The target is a conjugal transfer protein from an unclassified Methanosphaera.

Target sequence: MNSDIINTLFSNIDKIHTTQMGIGRIKRNLKLDLDDGDVVDYCIKRISEYDEVVLKGKNYYIHVDDMIFTVNKNSFTIITAHLK

Starting binder sequence: SLSEKERKELKIFFKGLIDAGDYYNMTKKEAAMFRLVKEEIENEPPEPGRVIRYRKGGEAVEVEESQ

The predicted pose of the binder on its target:
């Protein structure tokens, strides 16, 4: 059984991207030692391994282990990621 | 001096940080950019309270109004 929010999110996975400020926040918050150019691919991999997806207001909140990825539902921009 | 598009993108970004509860560790650059759009964010009307959750393996779909 498929959920509409999961179908929408994953049918748009090729649109997932972030901003320069987002790269900085993701690396700091998740304590990642990655080149800037590898950050989005890392995020997409973790998002695909989700435990739970919450759509609230204008954002998806994607829970993976102790991480939460915040993704704008209209543009698929990763705004931030942080530890619980 | 920001374009309308740039201003909208900054509002989405910083509103997203606030809604995620991830705004306590702003850098000086982030704080300066936030100040450009802070008033507009604070003056926005409340969003509708619909929440949809999907847990992997359980495949539950819930529709709730937030508080």
């Amino acid at each position: 059984m498929n959920s509409d929010i999961i179908n929408t999110l994953f049918s748009n996975i090729d649109k997932i991207h972030t901003t320069q400020m987002g790269i900085g926040r993701i690396k700091r918050n998740l304590k990642l030692d990655l080149d800037d150019g590898d950050v989005v691919d890392y995020c997409i991999k973790r998002i695909s391994e989700y435990d739970e997806v919450v759509l609230k207001g204008k954002n998806y909140y994607i829970h993976v282990d102790d991480m939460i990825f915040t993704v704008n539902k209209n543009s698929f921009t990763i705004i931030t990621a942080h530890l619980k | 001096s920001l374009s309308e598009k740039e201003r909208k993108e900054l509002k989405i970004f910083f509103k997203g940080l606030i809604d995620a509860g991830d705004y306590y560790n702003m850098t000086k650059k982030e704080a300066a950019m936030f100040r450009l759009v802070k008033e507009e964010i604070e003056n926005e009307p409340p969003e509708p309270g619909r929440v949809i959750r999907y847990r992997k393996g359980g495949e539950a779909v819930e529709v709730e109004e937030s508080q």

All structures and changes in binding described here are computed predictions, and none has been measured.

## Trial 1: positions 10 and 54

The binder receives L to G at position 10 and Y to H at position 54, and is less likely to bind, by the model. Binder Y54 lies against target S3, I5, I6 and Y50. The smaller histidine hydrogen-bonds to Y50 but gives up S3 and I5, while glycine loses the leucine's faint contact with target M21. Reduced coverage could be responsible, as could glycine's tendency to destabilize the first helix.

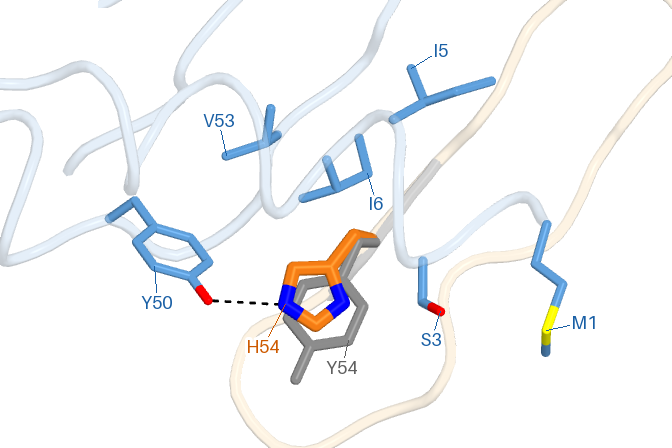
Y to H at position 54 near target S3, I5, I6 and Y50, with the old side chain gray, the new one orange and target residues blue. Here and below, any dashes link polar atoms that lie close in one sampled model; the text follows the consensus of the predictions, so the two can differ.

## Trial 2: positions 13, 30 and 59

F to W at position 13, E to Q at position 30 and E to W at position 59 make binding far less likely, by the model. Binder W13 adds a hydrogen bond to the backbone of target I79, and binder W59 only grazes target N2. In the second helix, neutral Q30 hydrogen-bonds to target R25 but cannot keep glutamate's salt bridges to target R25 and R28, a plausible source of the loss.

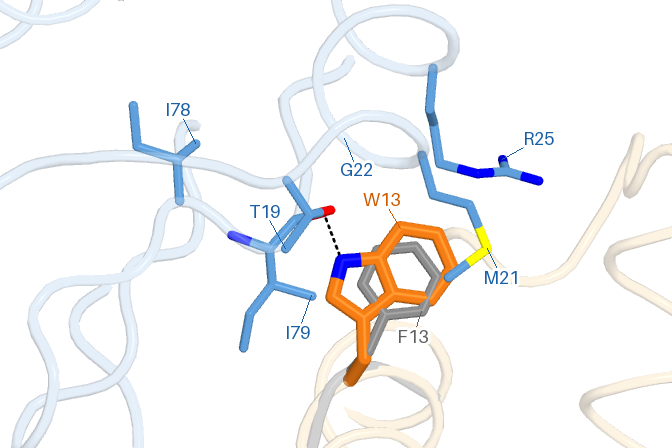
F to W at position 13, beside target M21, G22, R25 and I79.

## Trial 3: positions 20, 52 and 54

With A to R at position 20, I to V at position 52 and Y to Q at position 54, the model finds the design less likely to bind. Binder R20 leaves target T70 for Y61, T80 and H82. On the binder's strand, V52 keeps isoleucine's contacts, while Q54 trades contact with target S3 and Y50 for hydrogen bonds to target D4 and the backbone of I5 and I6. These contacts do not readily explain the decline.

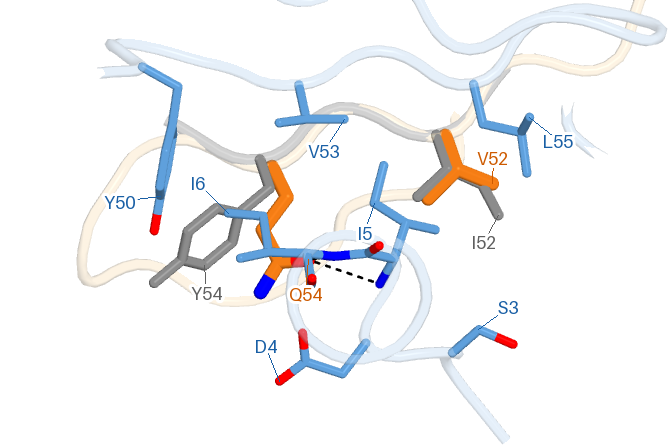
Y to Q at position 54 and I to V at position 52, with target D4, I5, I6 and L55.

## Trial 4: positions 13, 17 and 30

This trial combines F to Y at position 13, L to I at position 17 and E to Q at position 30. By the model, binding is much less likely. Both substitutions in the first helix preserve their partners on the patch formed by target M21, R25, I79 and T80. Binder Q30 again forfeits the salt bridges to target R25 and R28, making the missing charge the leading suspect.

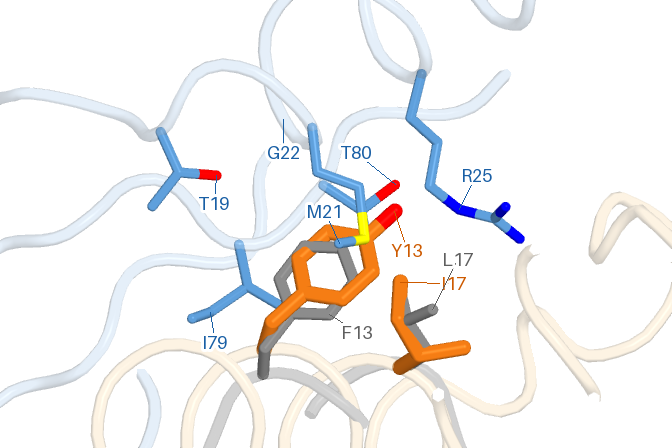
F to Y at position 13 and L to I at position 17, against target M21, R25, I79 and T80.

## Trial 5: positions 13 and 17

Pairing F to Y at position 13 with L to M at position 17 leaves the design far less likely to bind, by the model. Binder M17 retains target R25 but loses I79 and T80, and binder Y13 shifts from target R25 toward G22. Flexible methionine may fill this patch less well than branched leucine, although the salt bridge between binder R55 and target E52 also disappears.

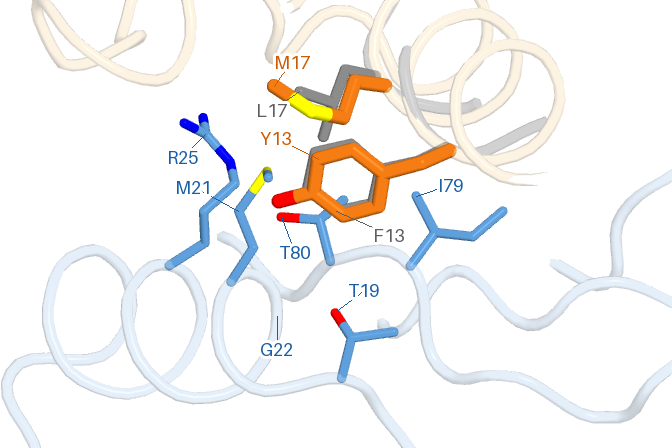
F to Y at position 13 and L to M at position 17, near target G22, R25, I79 and T80.

## Trial 6: positions 17 and 55

After L to F at position 17 and R to V at position 55, the model rates binding much less likely. Binder F17 keeps leucine's partners and adds target M21, while neighbouring binder F13 loses target R25. On the strand, binder V55 still touches target E52 but has no charge to pair with it. Either the rearranged helix contacts or the lost salt bridge could account for the result.

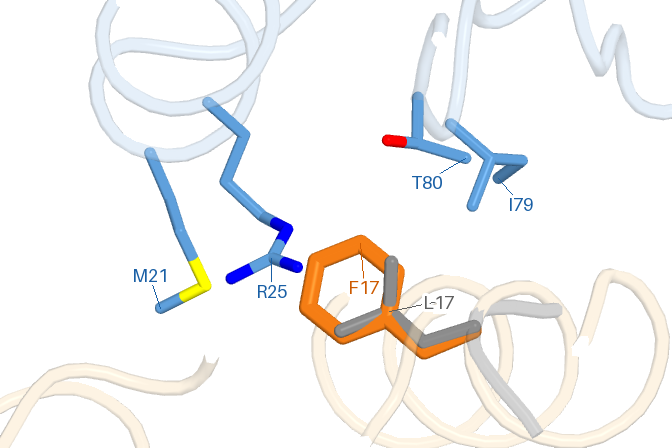
L to F at position 17, among target M21, R25, I79 and T80.

## Trial 7: positions 12, 30 and 53

The substitutions are I to V at position 12, E to Q at position 30 and R to H at position 53, and the design is far less likely to bind, by the model. Binder V12 still meets target N72, and binder H53 keeps target V54 while hydrogen-bonding to E52. Binder Q30 once more lacks the salt bridges. Its recurrence in large losses, with different companions, suggests that the target's arginines favor a negative partner.

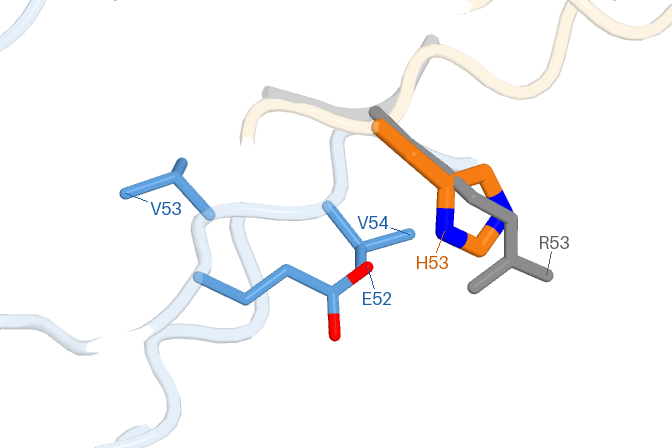
R to H at position 53, alongside target E52, V53 and V54.

## Trial 8: positions 17 and 59

L to I at position 17 and E to S at position 59 leave the design about as likely to bind as the running best, by the model. Binder I17 holds target R25 and T80 but loses I79, and loop position 59 has no lasting contact before or after. Isoleucine seems tolerable, which points toward the other substitutions in trial 4. The starting design remains the running best.

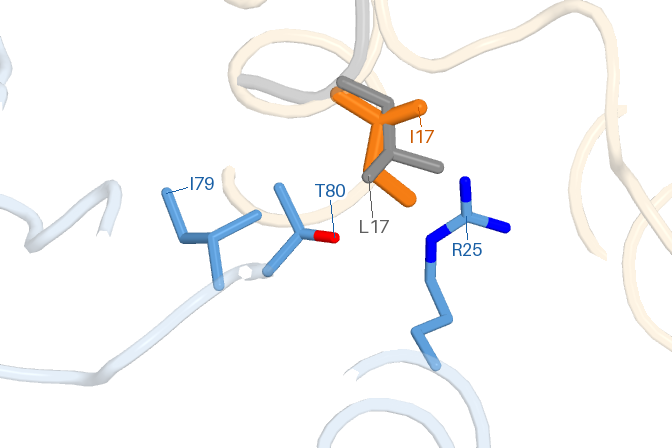
L to I at position 17, with target R25, I79 and T80.

## Trial 9: positions 12 and 55

I to L at position 12 comes with R to K at position 55, and the model judges binding less likely. Binder I12 rests on target N72, whereas leucine only brushes it and target K58 and I79. Binder K55 stays against target E52 but, despite its positive charge, forms no salt bridge. Arginine's longer reach and broad charged group may suit that pairing better.

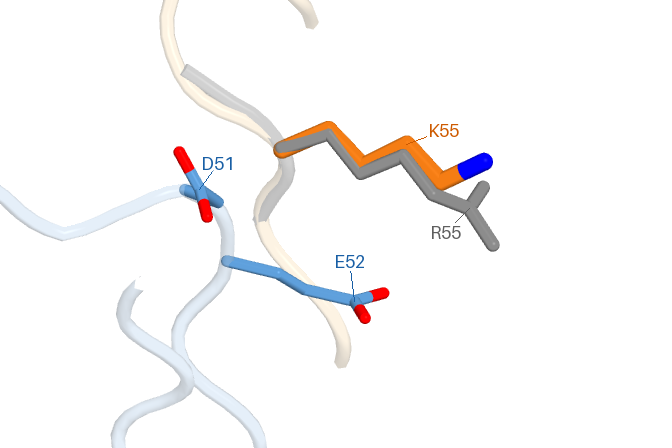
R to K at position 55, beside target D51 and E52.

## Trial 10: positions 51, 52 and 54

The strand takes V to M at position 51, I to F at position 52 and Y to Q at position 54. This design is more likely to bind, by the model, and becomes the running best with all three substitutions.

Binder M51 adds target V54 to its contact with target K56, and binder F52 moves from target I5 to M1. Binder Q54 hydrogen-bonds to target D4 and the backbone of I5 and I6, a role suited to an amide that both donates and accepts. Backbone pairing with target V53 and L55 persists. Glutamine makes the same bonds in trial 3, so the gain seems to depend on the accompanying residues.

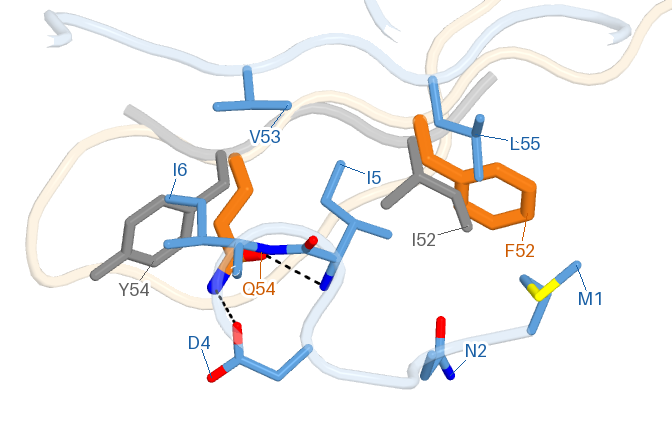
Y to Q at position 54 and I to F at position 52, near target M1, D4, I5, I6 and L55.

## Trial 11: positions 14, 26 and 54

F to L at position 14, M to Q at position 26 and Q to E at position 54 make binding far less likely, by the model. The first two positions have only marginal contacts to begin with. Binder E54 loses glutamine's hydrogen bonds to target D4, I5 and I6, along with the backbone pairing to V53. Charged glutamate has no side-chain donor and may be repelled by target D4, which could explain the disruption.

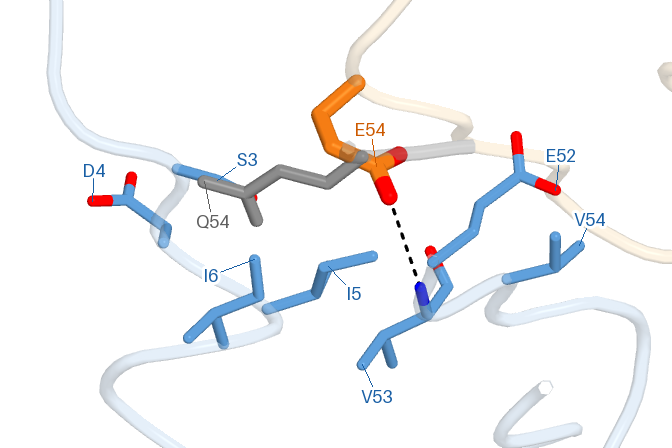
Q to E at position 54, with target D4, I5, I6 and V53.

## Trial 12: positions 26, 30 and 52

Given M to A at position 26, E to D at position 30 and F to L at position 52, the design is less likely to bind, by the model. Binder A26 remains peripheral, and binder L52 exchanges target M1 for I5 and L55 while preserving backbone pairing. Binder D30 keeps the salt bridge to target R25 but loses R28, suggesting that aspartate is too short to serve both arginines.

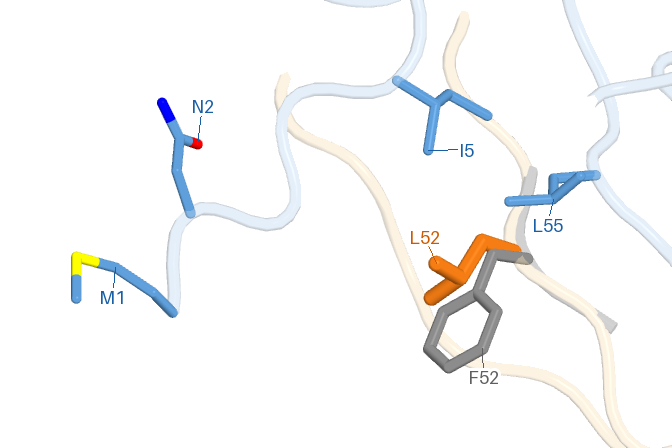
F to L at position 52, among target M1, N2, I5 and L55.

## Trial 13: positions 19, 20 and 52

D to N at position 19, A to E at position 20 and F to W at position 52 give a design the model finds much less likely to bind. Binder N19 stays at the margin, and binder W52 moves from target M1 to N2 and I5. Binder E20 gains a hydrogen bond to target T70, but nearby binder D22 no longer nestles against target T80 and H82. Together with trial 3, this hints that large side chains at position 20 cost more than they add.

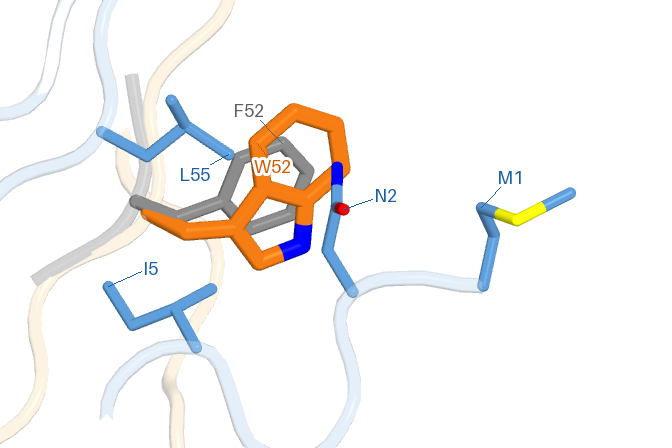
F to W at position 52, near target M1, N2, I5 and L55.

## Trial 14: positions 17 and 54

With L to W at position 17 and Q to M at position 54, binding is less likely, by the model. Binder W17 adds target M21 and a hydrogen bond to the backbone of target I79, while binder F13 loses target R25, as it does beside phenylalanine in trial 6. Binder M54 replaces glutamine's side-chain hydrogen bonds with nonpolar contact against target I6, F10 and Y50. Crowding on the helix and lost polar bonding are both possible causes.

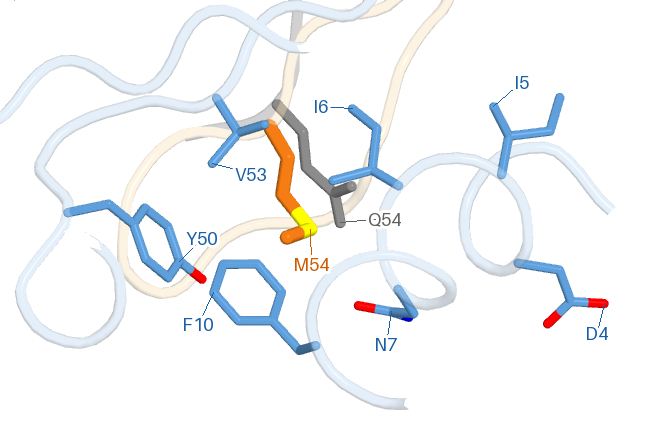
Q to M at position 54, with target D4, I5, I6, F10 and Y50.

## Trial 15: positions 13 and 49

F to Y at position 13 and G to K at position 49 make the design more likely to bind, by the model, and both enter the running best. Binder Y13 keeps target M21 and I79 but releases R25. Binder K49 only skims target K56, yet binder E47, in the same loop, gains a salt bridge to that target lysine and a hydrogen bond to target Y61.

Replacing flexible glycine may settle the loop in a useful shape. Neither substitution is tested alone, however, and tyrosine also appears in the large losses of trials 4 and 5.

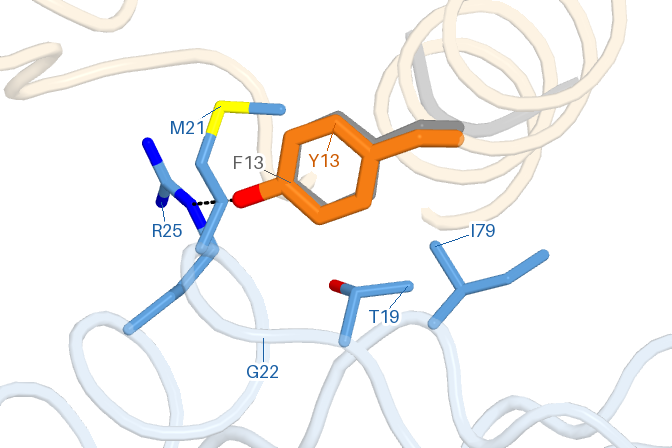
F to Y at position 13, beside target M21, R25 and I79.

## Trial 16: positions 22 and 53

Following D to E at position 22 and R to Y at position 53, the model rates the design far less likely to bind. Binder E22 keeps aspartate's contacts and adds a hydrogen bond to target H82, so it shows no obvious defect. Binder Y53 still lies against target E52 and V54 but loses the salt bridge to E52, and binder E47 parts from target K56 and Y61. Those lost polar contacts offer the readier explanation.

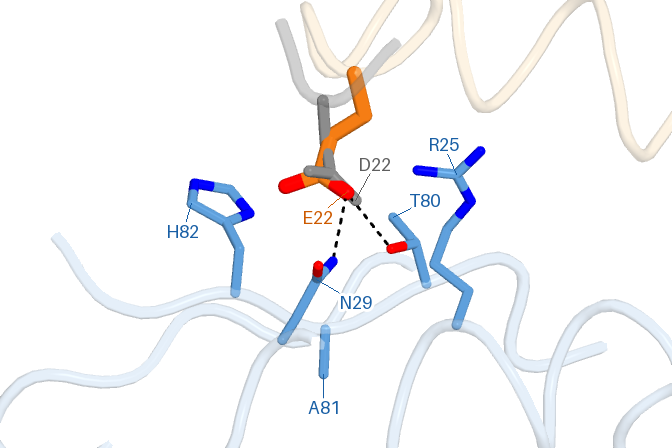
D to E at position 22, among target R25, N29, T80 and H82.

## Trial 17: positions 27, 47 and 56

The binder's loops receive T to V at position 27, E to F at position 47 and K to R at position 56. Binding becomes much less likely, by the model. Binder V27 sits more firmly against target R28, and binder R56 adds hydrogen bonds to the backbone of target S48 and Y50. Binder F47, however, has no stable contact. Losing glutamate's bonds to target K56 and Y61 plausibly outweighs the additions.

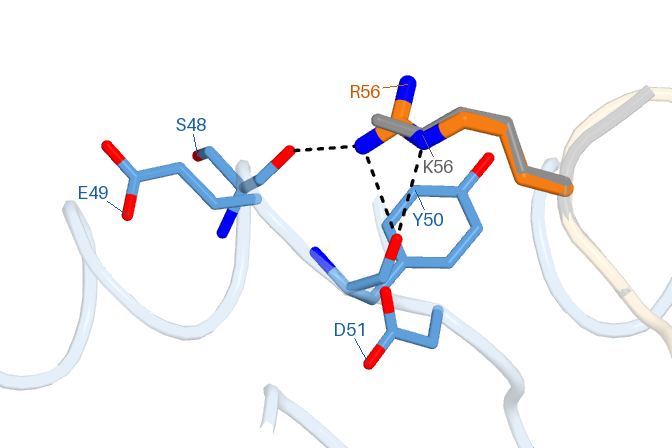
K to R at position 56, alongside target S48, Y50 and D51.

## Trial 18: positions 30 and 55

E to D at position 30 and R to K at position 55 leave the design less likely to bind, by the model. Binder D30 now bridges to target R28 and loses R25, the reverse of trial 12. Binder K55 again touches target E52 without a salt bridge. Both substitutions preserve charge, so side-chain length and shape appear to matter as well.

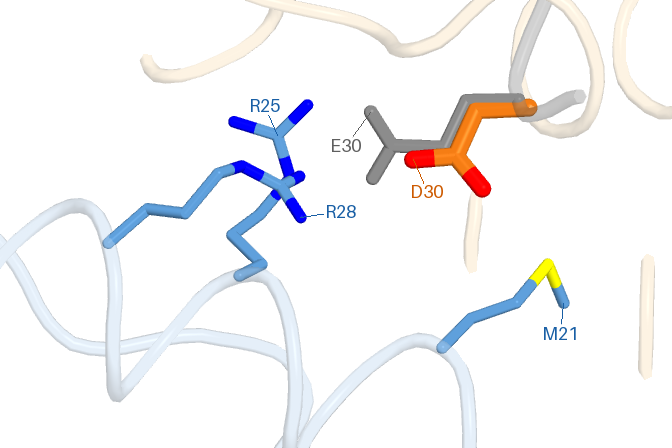
E to D at position 30, with target M21, R25 and R28.

## Trial 19: positions 12 and 50

I to L at position 12 is combined with R to E at position 50, and the model finds binding far less likely. Binder L12 loses isoleucine's light contact with target N72 and I79. Position 50 has only glancing contacts before and after, but binder E47 loses its bonds to target K56 and Y61. The charge reversal may act indirectly by displacing that loop.

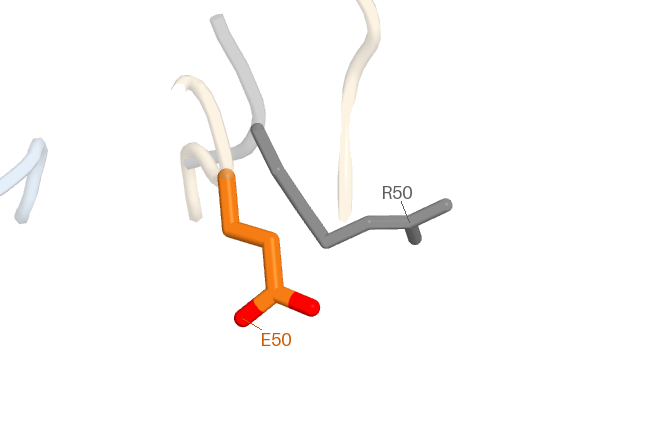
R to E at position 50, with no target residue close enough to be drawn.

## What the target wants from a binder

The best design overall is that of trial 15, which is far more likely to bind than the starting design, by the model. It carries F to Y at position 13, G to K at position 49, V to M at position 51, I to F at position 52 and Y to Q at position 54.

Final binder sequence: SLSEKERKELKIYFKGLIDAGDYYNMTKKEAAMFRLVKEEIENEPPEPKRMFRQRKGGEAVEVEESQ

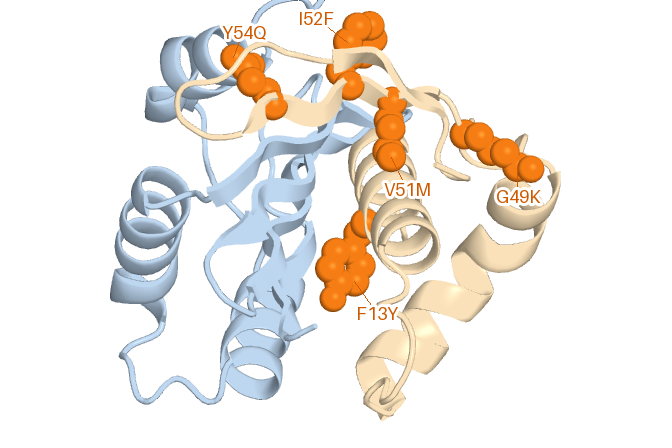
The final complex, with the target pale blue, the binder pale orange and side chains that differ from the start as orange spheres.

Because substitutions always come in groups, the preferences at single positions are inferences. The predictions favor a binder strand and adjoining loop whose backbone at positions 52, 54 and 56 pairs with target L55, V53 and D51. Along it, nonpolar M51 and F52 do well in combination with Q54, whose neutral amide bonds to the target's N-terminal segment. On the binder's first helix, they favor an aromatic residue at 13 against target M21 and I79, leucine or isoleucine at 17, and a small residue at 20 against target T70.

Around these contacts, the predictions favor complementary charges with the necessary reach. Binder D22 engages target R25, binder E30 spans target R25 and R28, binder E47 meets target K56, and binder R53 and R55 pair with target E52.

The predictions count against designs that neutralize or shorten binder E30, replace binder E47 or the strand's arginines, put an acid at position 54, or add bulk at 17 or 20. Extra contacts elsewhere do not appear to make up for those changes.